Side-chain swaps in a nanobody against a Listeria helix-turn-helix protein

The target was a helix-turn-helix domain-containing protein from Listeria, with the sequence: MPKGEYEENFKKSLVTLYMQGVNVRYICKKYGVLRRELDQWIKQYAGEKLESTELNYILQLRELKKQKASLEKEINLLDEAIRLLQNS

The starting nanobody, numbered sequentially along its chain, was: QVQLVESGGGLVQAGGSLTLSCVASGRTSIISAMGWFRQAPGKEREFVAAINLSDGSTNYADSVKGRFTISRDDAKNTVYLQMNSLKPEETAVYYCAAQIVLTRTFSEDDFAYWGQGTQVTVSS

Modelled complex:
């Protein structure tokens, strides 16, 4: 994906959270988006509320990818430590 | 919109027990987990316990394992925290919180909805 751009379904999911009463400060902090960006998307997608199951799918998939990336970093650190011990 | 309302707080003697309740109302179908945080005076809010509403699995802070039990009543959209063997240092405001997505860790940022809190005071 191009740097600095978000997938359309992600933007719609955050707007859907907003329409369901989730605090804007929470949304911006949790998902790392600017208040100005979210305000733009609220205007852009006001009529495009996602159903609960689709909303959960999009956001849960993003969370799982973050967890996977974090675990891969830990694995790489362990691999490096192992290599250092084996070469001593 | 989701609202969380805690009840059951109060004064209890050290070694005693107390049950907290949290009722969820509104569009609760988007909630994947519910749990409890607490904040003692002058301290940061800390995780206590959570329950996965899909499979019933639970998570506890190390400081409360074996003494606290989180449970649910899906028909009432209610989660309970049974607190046994209470210690004076567990005096705090206890907050109910809810997740939209399940996470591996339980920081404040992982919870989208919050109750107003209920005071628990444990006297020595």
């Amino acid at each position: 994906m191009p740097k600095g751009e978000y997938e359309e379904n992600f933007k719609k999911s955050l707007v859907t959270l907003y329409m369901q009463g989730v605090n804007v400060r929470y949304i911006c902090k949790k998902y790392g988006v600017l208040r100005r960006e979210l305000d733009q998307w609220i205007k852009q997608y006001a009529g495009e509320k996602l159903e609960s199951t689709e909303l959960n799918y999009i956001l849960q998939l993003r969370e799982l990818k973050k967890q996977k990336a974090s675990l891969e970093k830990e694995i790489n650190l362990l691999d490096e430590a192992i290599r250092l011990l084996q070469n001593s | 919109q989701v609202q969380l309302v805690e009840s059951g707080g109060g004064l209890v003697q050290a070694g005693g027990s107390l049950t907290l309740s949290c009722v969820a109302s509104g569009r609760t179908s988007i909630i994947s987990a519910m749990g409890w945080f607490r904040q003692a005076p002058g301290k940061e809010r800390e995780f206590v316990a959570a329950i996965n509403l899909s499979d019933g699995s639970t998570n506890y802070a190390d400081s409360v394992k074996g003494r606290f039990t989180i449970s649910r009543d899906d028909a009432k959209n209610t989660v309970y925290l049974q607190m046994n063997s209470l210690k004076p240092e567990e005096t705090a405001v206890y907050y109910c919180a809810a997740q939209i997505v399940l996470t591996r860790t339980f920081s404040e940022d992982d919870f989208a909805y919050w109750g107003q809190g209920t005071q628990v005071t444990v006297s020595s």

All structures and binding outcomes here were computed predictions, not assay measurements.

The first mutant combined R27K in CDR1 with Y113R in CDR3, and came out behind the starting design in the prediction. Binder R27 had lain near the like charge of target K49, and binder Y113 against target V22. Lysine kept that charge while arginine removed an aromatic ring, but no reliable complex emerged to show which mattered. The starting design remained the incumbent.

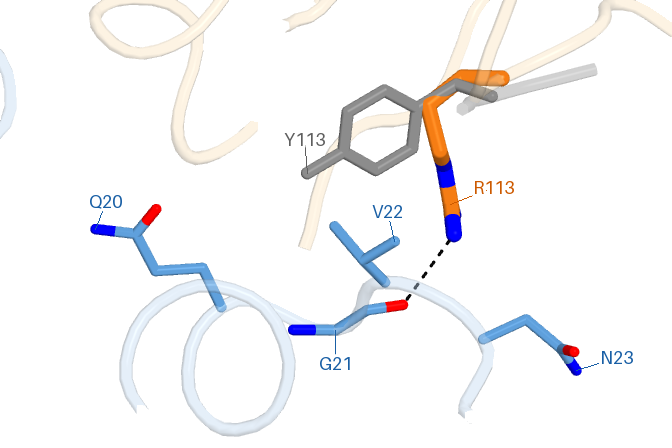
Y113R near target Q20, G21, V22 and N23, with the old side chain gray, the new one orange and target residues blue. The close-ups each come from a single predicted structure, whose polar contacts are dashed; some don't hold up in repeat predictions, and the text doesn't count them.

I100V in CDR3 was computed to be unfavorable. The isoleucine had rested on target L17 and hydrogen-bonded to target N56 through its backbone. Valine, a carbon smaller, may have filled the site less well, though the mutant's placement was too uncertain to tell.

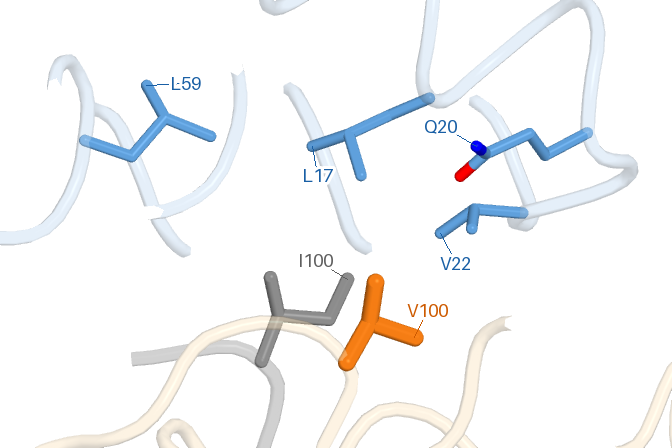
I100V beside target L17, Q20, V22 and L59.

T103P with F111V, both in CDR3, also fell behind in the prediction. Binder T103 had leaned on target E63, while binder F111 only grazed target Y26. Proline restricts the backbone and valine removes bulk, so either could have disturbed the loop, which had no dependable modelled position.

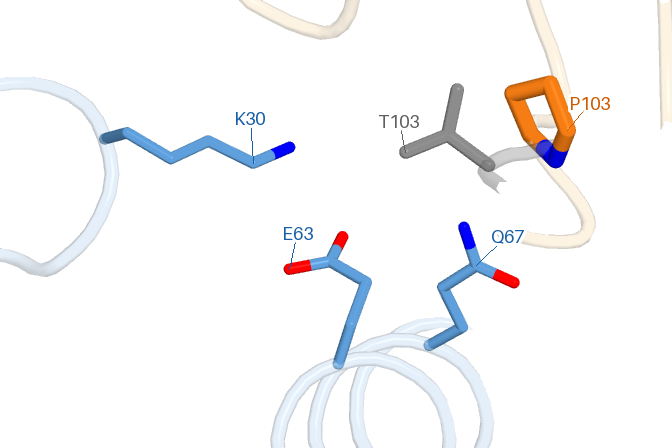
T103P with target K30, E63 and Q67.

R27T with Y113F came out far ahead in the prediction. Binder T27 shed the positive charge near target K49, and both packed against and hydrogen-bonded to target Q20. Binder F113 kept the contact with target V22, a nonpolar partner suited to a plain ring. The new contacts suggested a role for threonine, but neither swap was tested alone. Both entered the new incumbent.

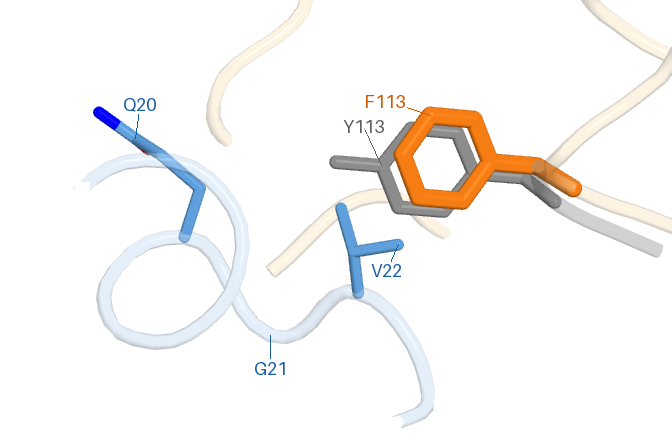
Y113F next to target Q20, G21 and V22.

I30D in CDR1 with L102Q in CDR3 was computed to be strongly unfavorable. Binder D30 still touched target Q20 and added a hydrogen bond to target S52, but binder S29 lost its own bond there. The backbone bond from binder position 102 moved from target Q60 to N56, and binder V101 left target Q60 and E63. New contacts elsewhere, including one from binder R104 to target Q67, apparently did not compensate for the shift.

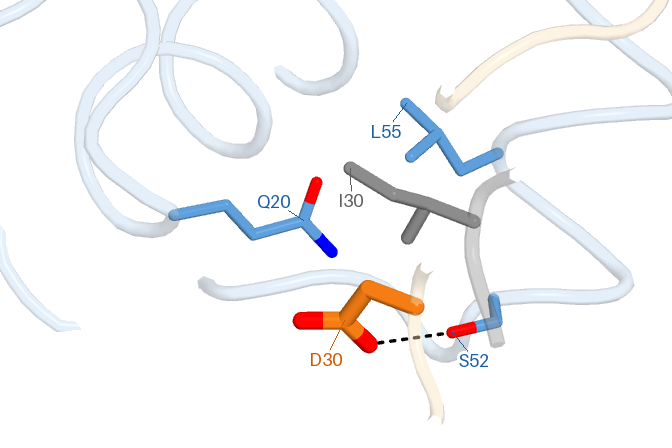
I30D among target Q20, S52 and L55.

S32Y in CDR1 with I100V came out ahead in the prediction, and both were carried forward. Binder Y32 lay against target N56, which the small serine had only brushed. Binder V100 lost contact with target V22 but kept L17 and the backbone bond to N56. Binder framework residues Q1 and V2 gained contacts with target Q20. Valine had fared worse alone, so tyrosine's reach was a plausible source of the gain, although the background had also changed.

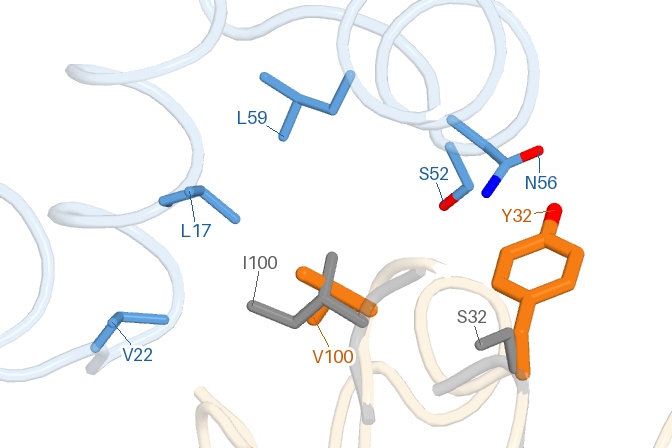
I100V and S32Y with target L17, V22, S52, N56 and L59.

S29N in CDR1 was computed to be about neutral, and the incumbent stayed. Asparagine preserved serine's hydrogen bond to target S52, although binder I30 slipped off target L55. Either small polar residue seemed able to serve here.

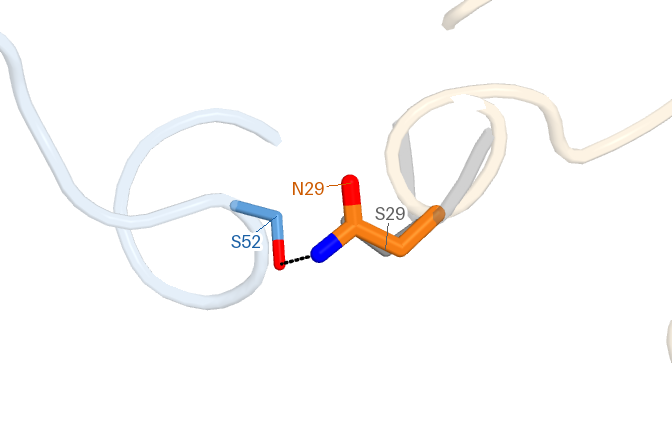
S29N beside target S52.

Y32F with the CDR3 swap V101I finished far behind in the prediction. Binder I101 covered target L59, Q60 and E63 as valine had, but binder F32 had no lasting contact with the target. The hydrogen bonds from binder V2 and T27 to target Q20 also vanished. Tyrosine's hydroxyl may have helped seat the ring by polar N56, though the extra bulk at 101 could not be excluded.

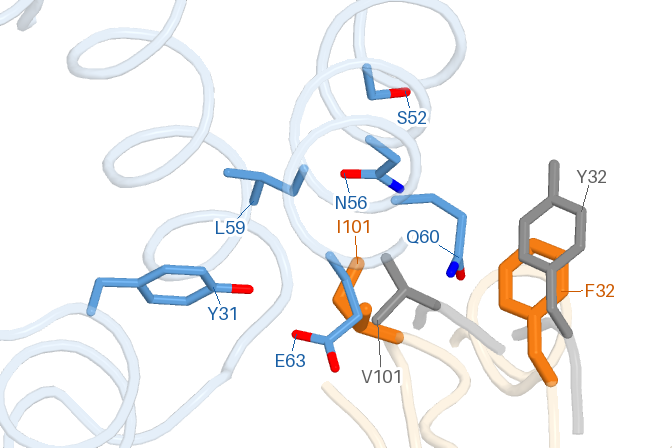
V101I and Y32F with target Y31, S52, N56, L59, Q60 and E63.

T105S in CDR3 left the prediction essentially level and was not kept. Neither residue made a persistent target contact, so the lost methyl group probably had little to offer the interface.

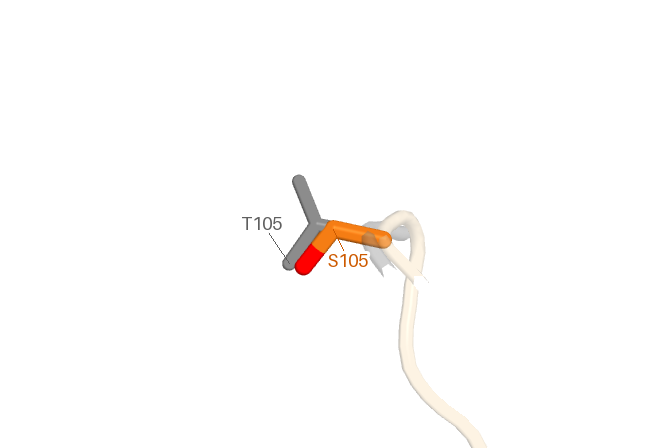
T105S, with no target residue near enough to be drawn.

S29P was computed to be highly unfavorable. Proline, which has no side-chain hydrogen-bonding group, gave up target S52 and lay against target Q20 instead. Binder T27 lost its contacts with Q20, and binder V2 its backbone bond there. The pose shifted, and a new salt bridge from binder R104 to target E74 did not rescue it.

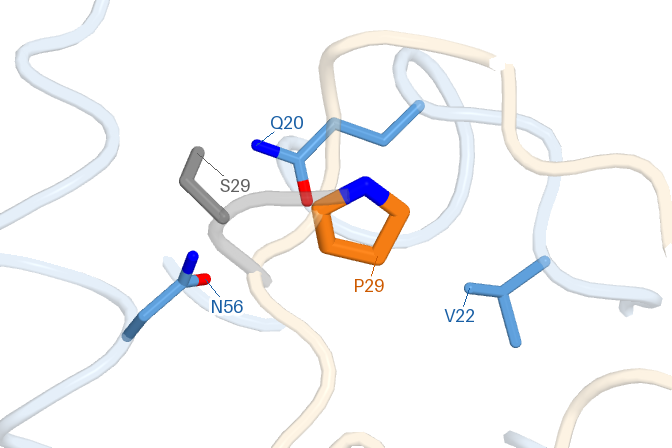
S29P with target Q20, V22 and N56, the old binder overlaid on the new pose.

I30S with L102P came out well behind in the prediction. Binder I30 had nestled among target Q20, S52 and L55, while the backbone of binder L102 bonded to target Q60. Serine offers little nonpolar surface, and proline lacks a backbone NH. Either might explain why no trustworthy complex was found.

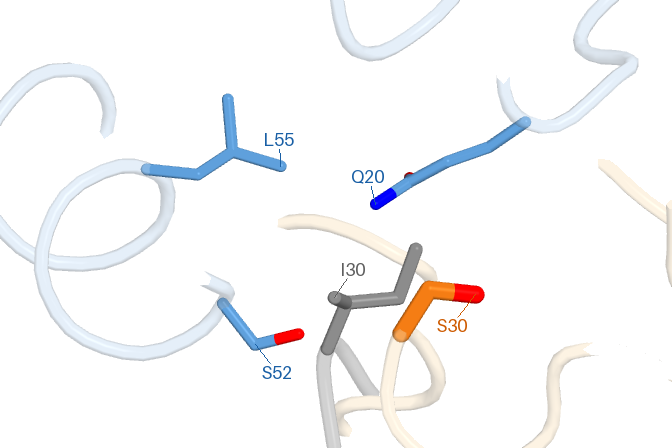
I30S among target Q20, S52 and L55.

D109M in CDR3 was computed to be favorable and joined the incumbent. Aspartate had touched target K29, formed a salt bridge with it and made a backbone bond to target Y26. Methionine gave up the salt bridge but spread across target Y26, K29 and K30, adding a backbone bond to K30. Lysines have long hydrocarbon stems, and covering these and the tyrosine ring was probably worth more than the charge pair.

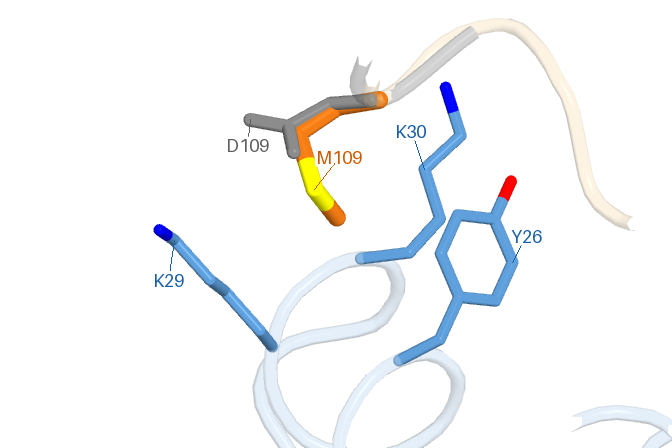
D109M against target Y26, K29 and K30.

With F111M, the design dropped far behind in the prediction and could not be placed reliably. Phenylalanine's marginal contact with target Y26 did not explain so large a loss. The ring may instead have supported the shape of CDR3 from within the binder.

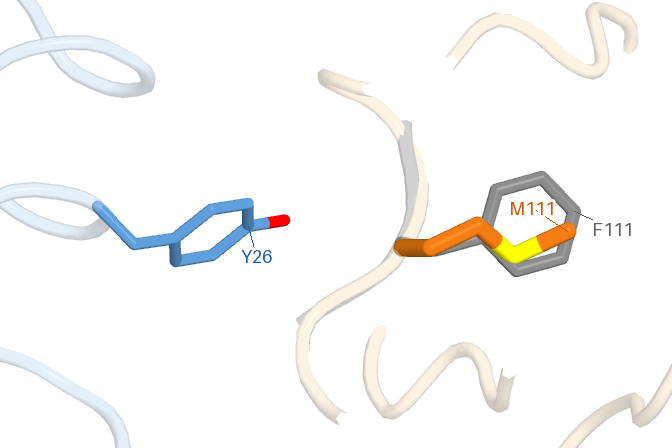
F111M near target Y26.

Y32N with the CDR3 swap R104F was computed to be unfavorable. Binder N32 only skimmed target S52 and N56, losing tyrosine's fuller contact. Binder F104 settled on target L64, whereas arginine had stretched along target Q67 and L71. Binder Q1 also let go of target Q20 and G21. The cost could not be divided between the swaps.

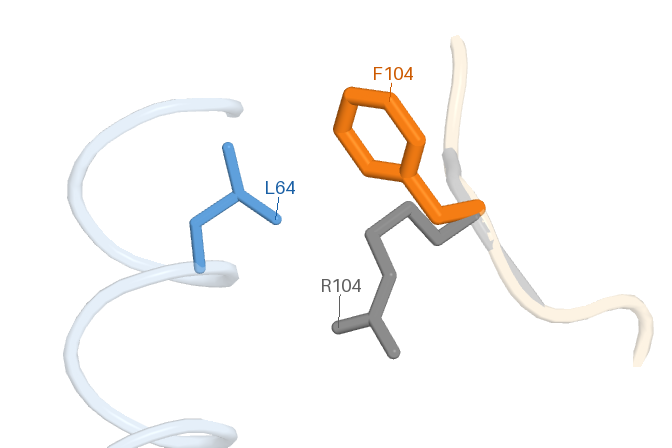
R104F by target L64, the old binder overlaid on the new pose.

S29N with F111L trailed the incumbent by a wide margin in the prediction, with no credible pose. Binder S29 had bonded to target S52, and binder F111 had just reached target Y26. Since S29N had been tolerated earlier and F111M had not, losing the ring was the likelier cause.

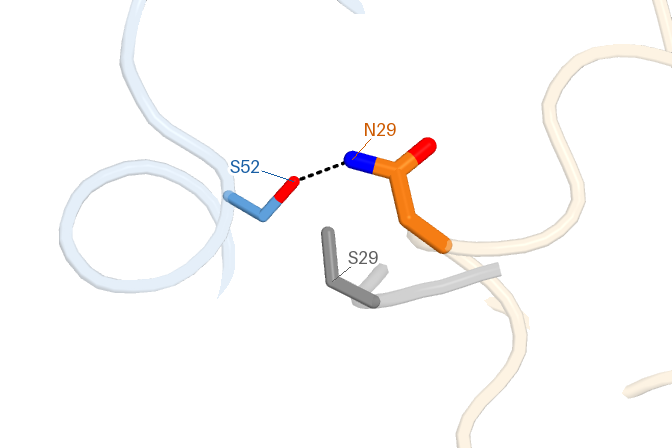
S29N next to target S52.

Y32D with L102W was computed to be very unfavorable. Aspartate removed the ring that had covered target N56, and tryptophan added bulk where the binder's backbone met target Q60. The modelled arrangement was too uncertain to separate these effects.

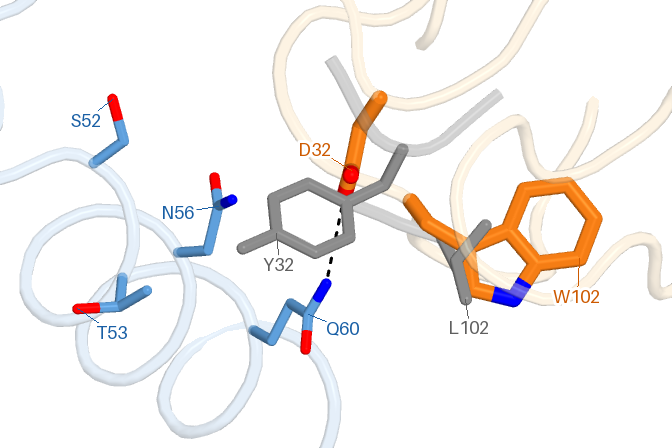
Y32D and L102W with target S52, T53, N56 and Q60.

I30Q with F113N came out far behind in the prediction. Polar amides replaced the binder isoleucine lying on target Q20, S52 and L55 and the binder phenylalanine lying on target Q20 and V22. Losing nonpolar cover around Q20 was a reasonable explanation, but no firm pose was available to check it.

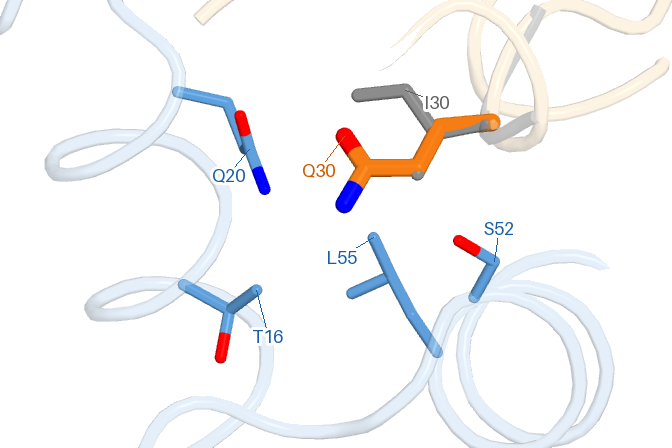
I30Q with target T16, Q20, S52 and L55, the mutant overlaid on the incumbent's pose.

M109D with F113Y was computed to be sharply unfavorable. These reversions removed the methionine spanning target Y26, K29 and K30, and restored a hydroxyl near target Q20 and V22. The result agreed with the earlier gains, but without a reliable structure the contacts could not explain its size.

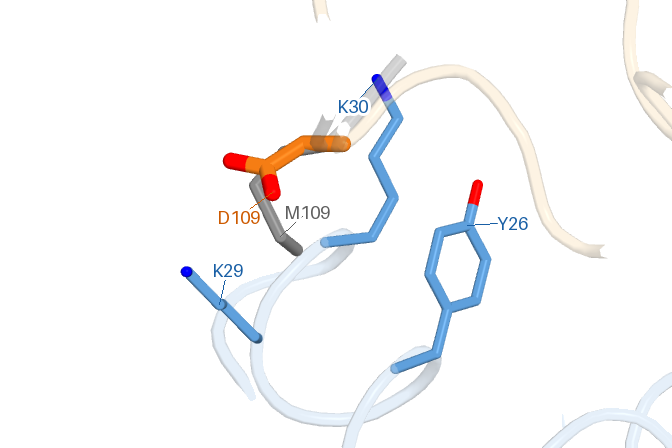
M109D beside target Y26, K29 and K30.

The best design overall carried R27T, S32Y, I100V, D109M and Y113F. It came out far ahead of the start in the prediction, with a confidently modelled interface and this sequence: QVQLVESGGGLVQAGGSLTLSCVASGTTSIIYAMGWFRQAPGKEREFVAAINLSDGSTNYADSVKGRFTISRDDAKNTVYLQMNSLKPEETAVYYCAAQVVLTRTFSEMDFAFWGQGTQVTVSS

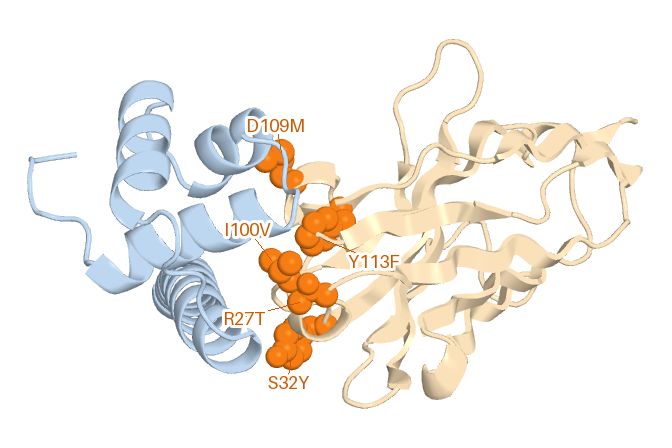
The whole final complex, with the target pale blue, the binder pale orange and side chains that differ from the start as orange spheres.

On this target, the predictions favored surrounding target Q20 with the binder's N-terminal backbone, a small neutral hydrogen-bonding residue at binder 27, and nonpolar I30 and F113. They favored serine or asparagine at binder 29 for target S52, and tyrosine at binder 32 for target N56, though several of these preferences rested on paired swaps.

In CDR3, the favored design laid compact binder V100 and V101 against target L17 and L59, with backbone bonds from binder 100 and 102 to target N56 and Q60. Binder R104 reached target Q67 and L71. A long nonpolar side chain at binder 109 suited target Y26, K29 and K30, while binder D110 kept a salt bridge to K30.

The predictions argued against proline at binder 29 and against replacing binder F111, despite its slight contact. Less directly, they discouraged polar residues at binder 30, non-aromatic ones at 113, proline at 102 or 103, and giving up L102 or Y32.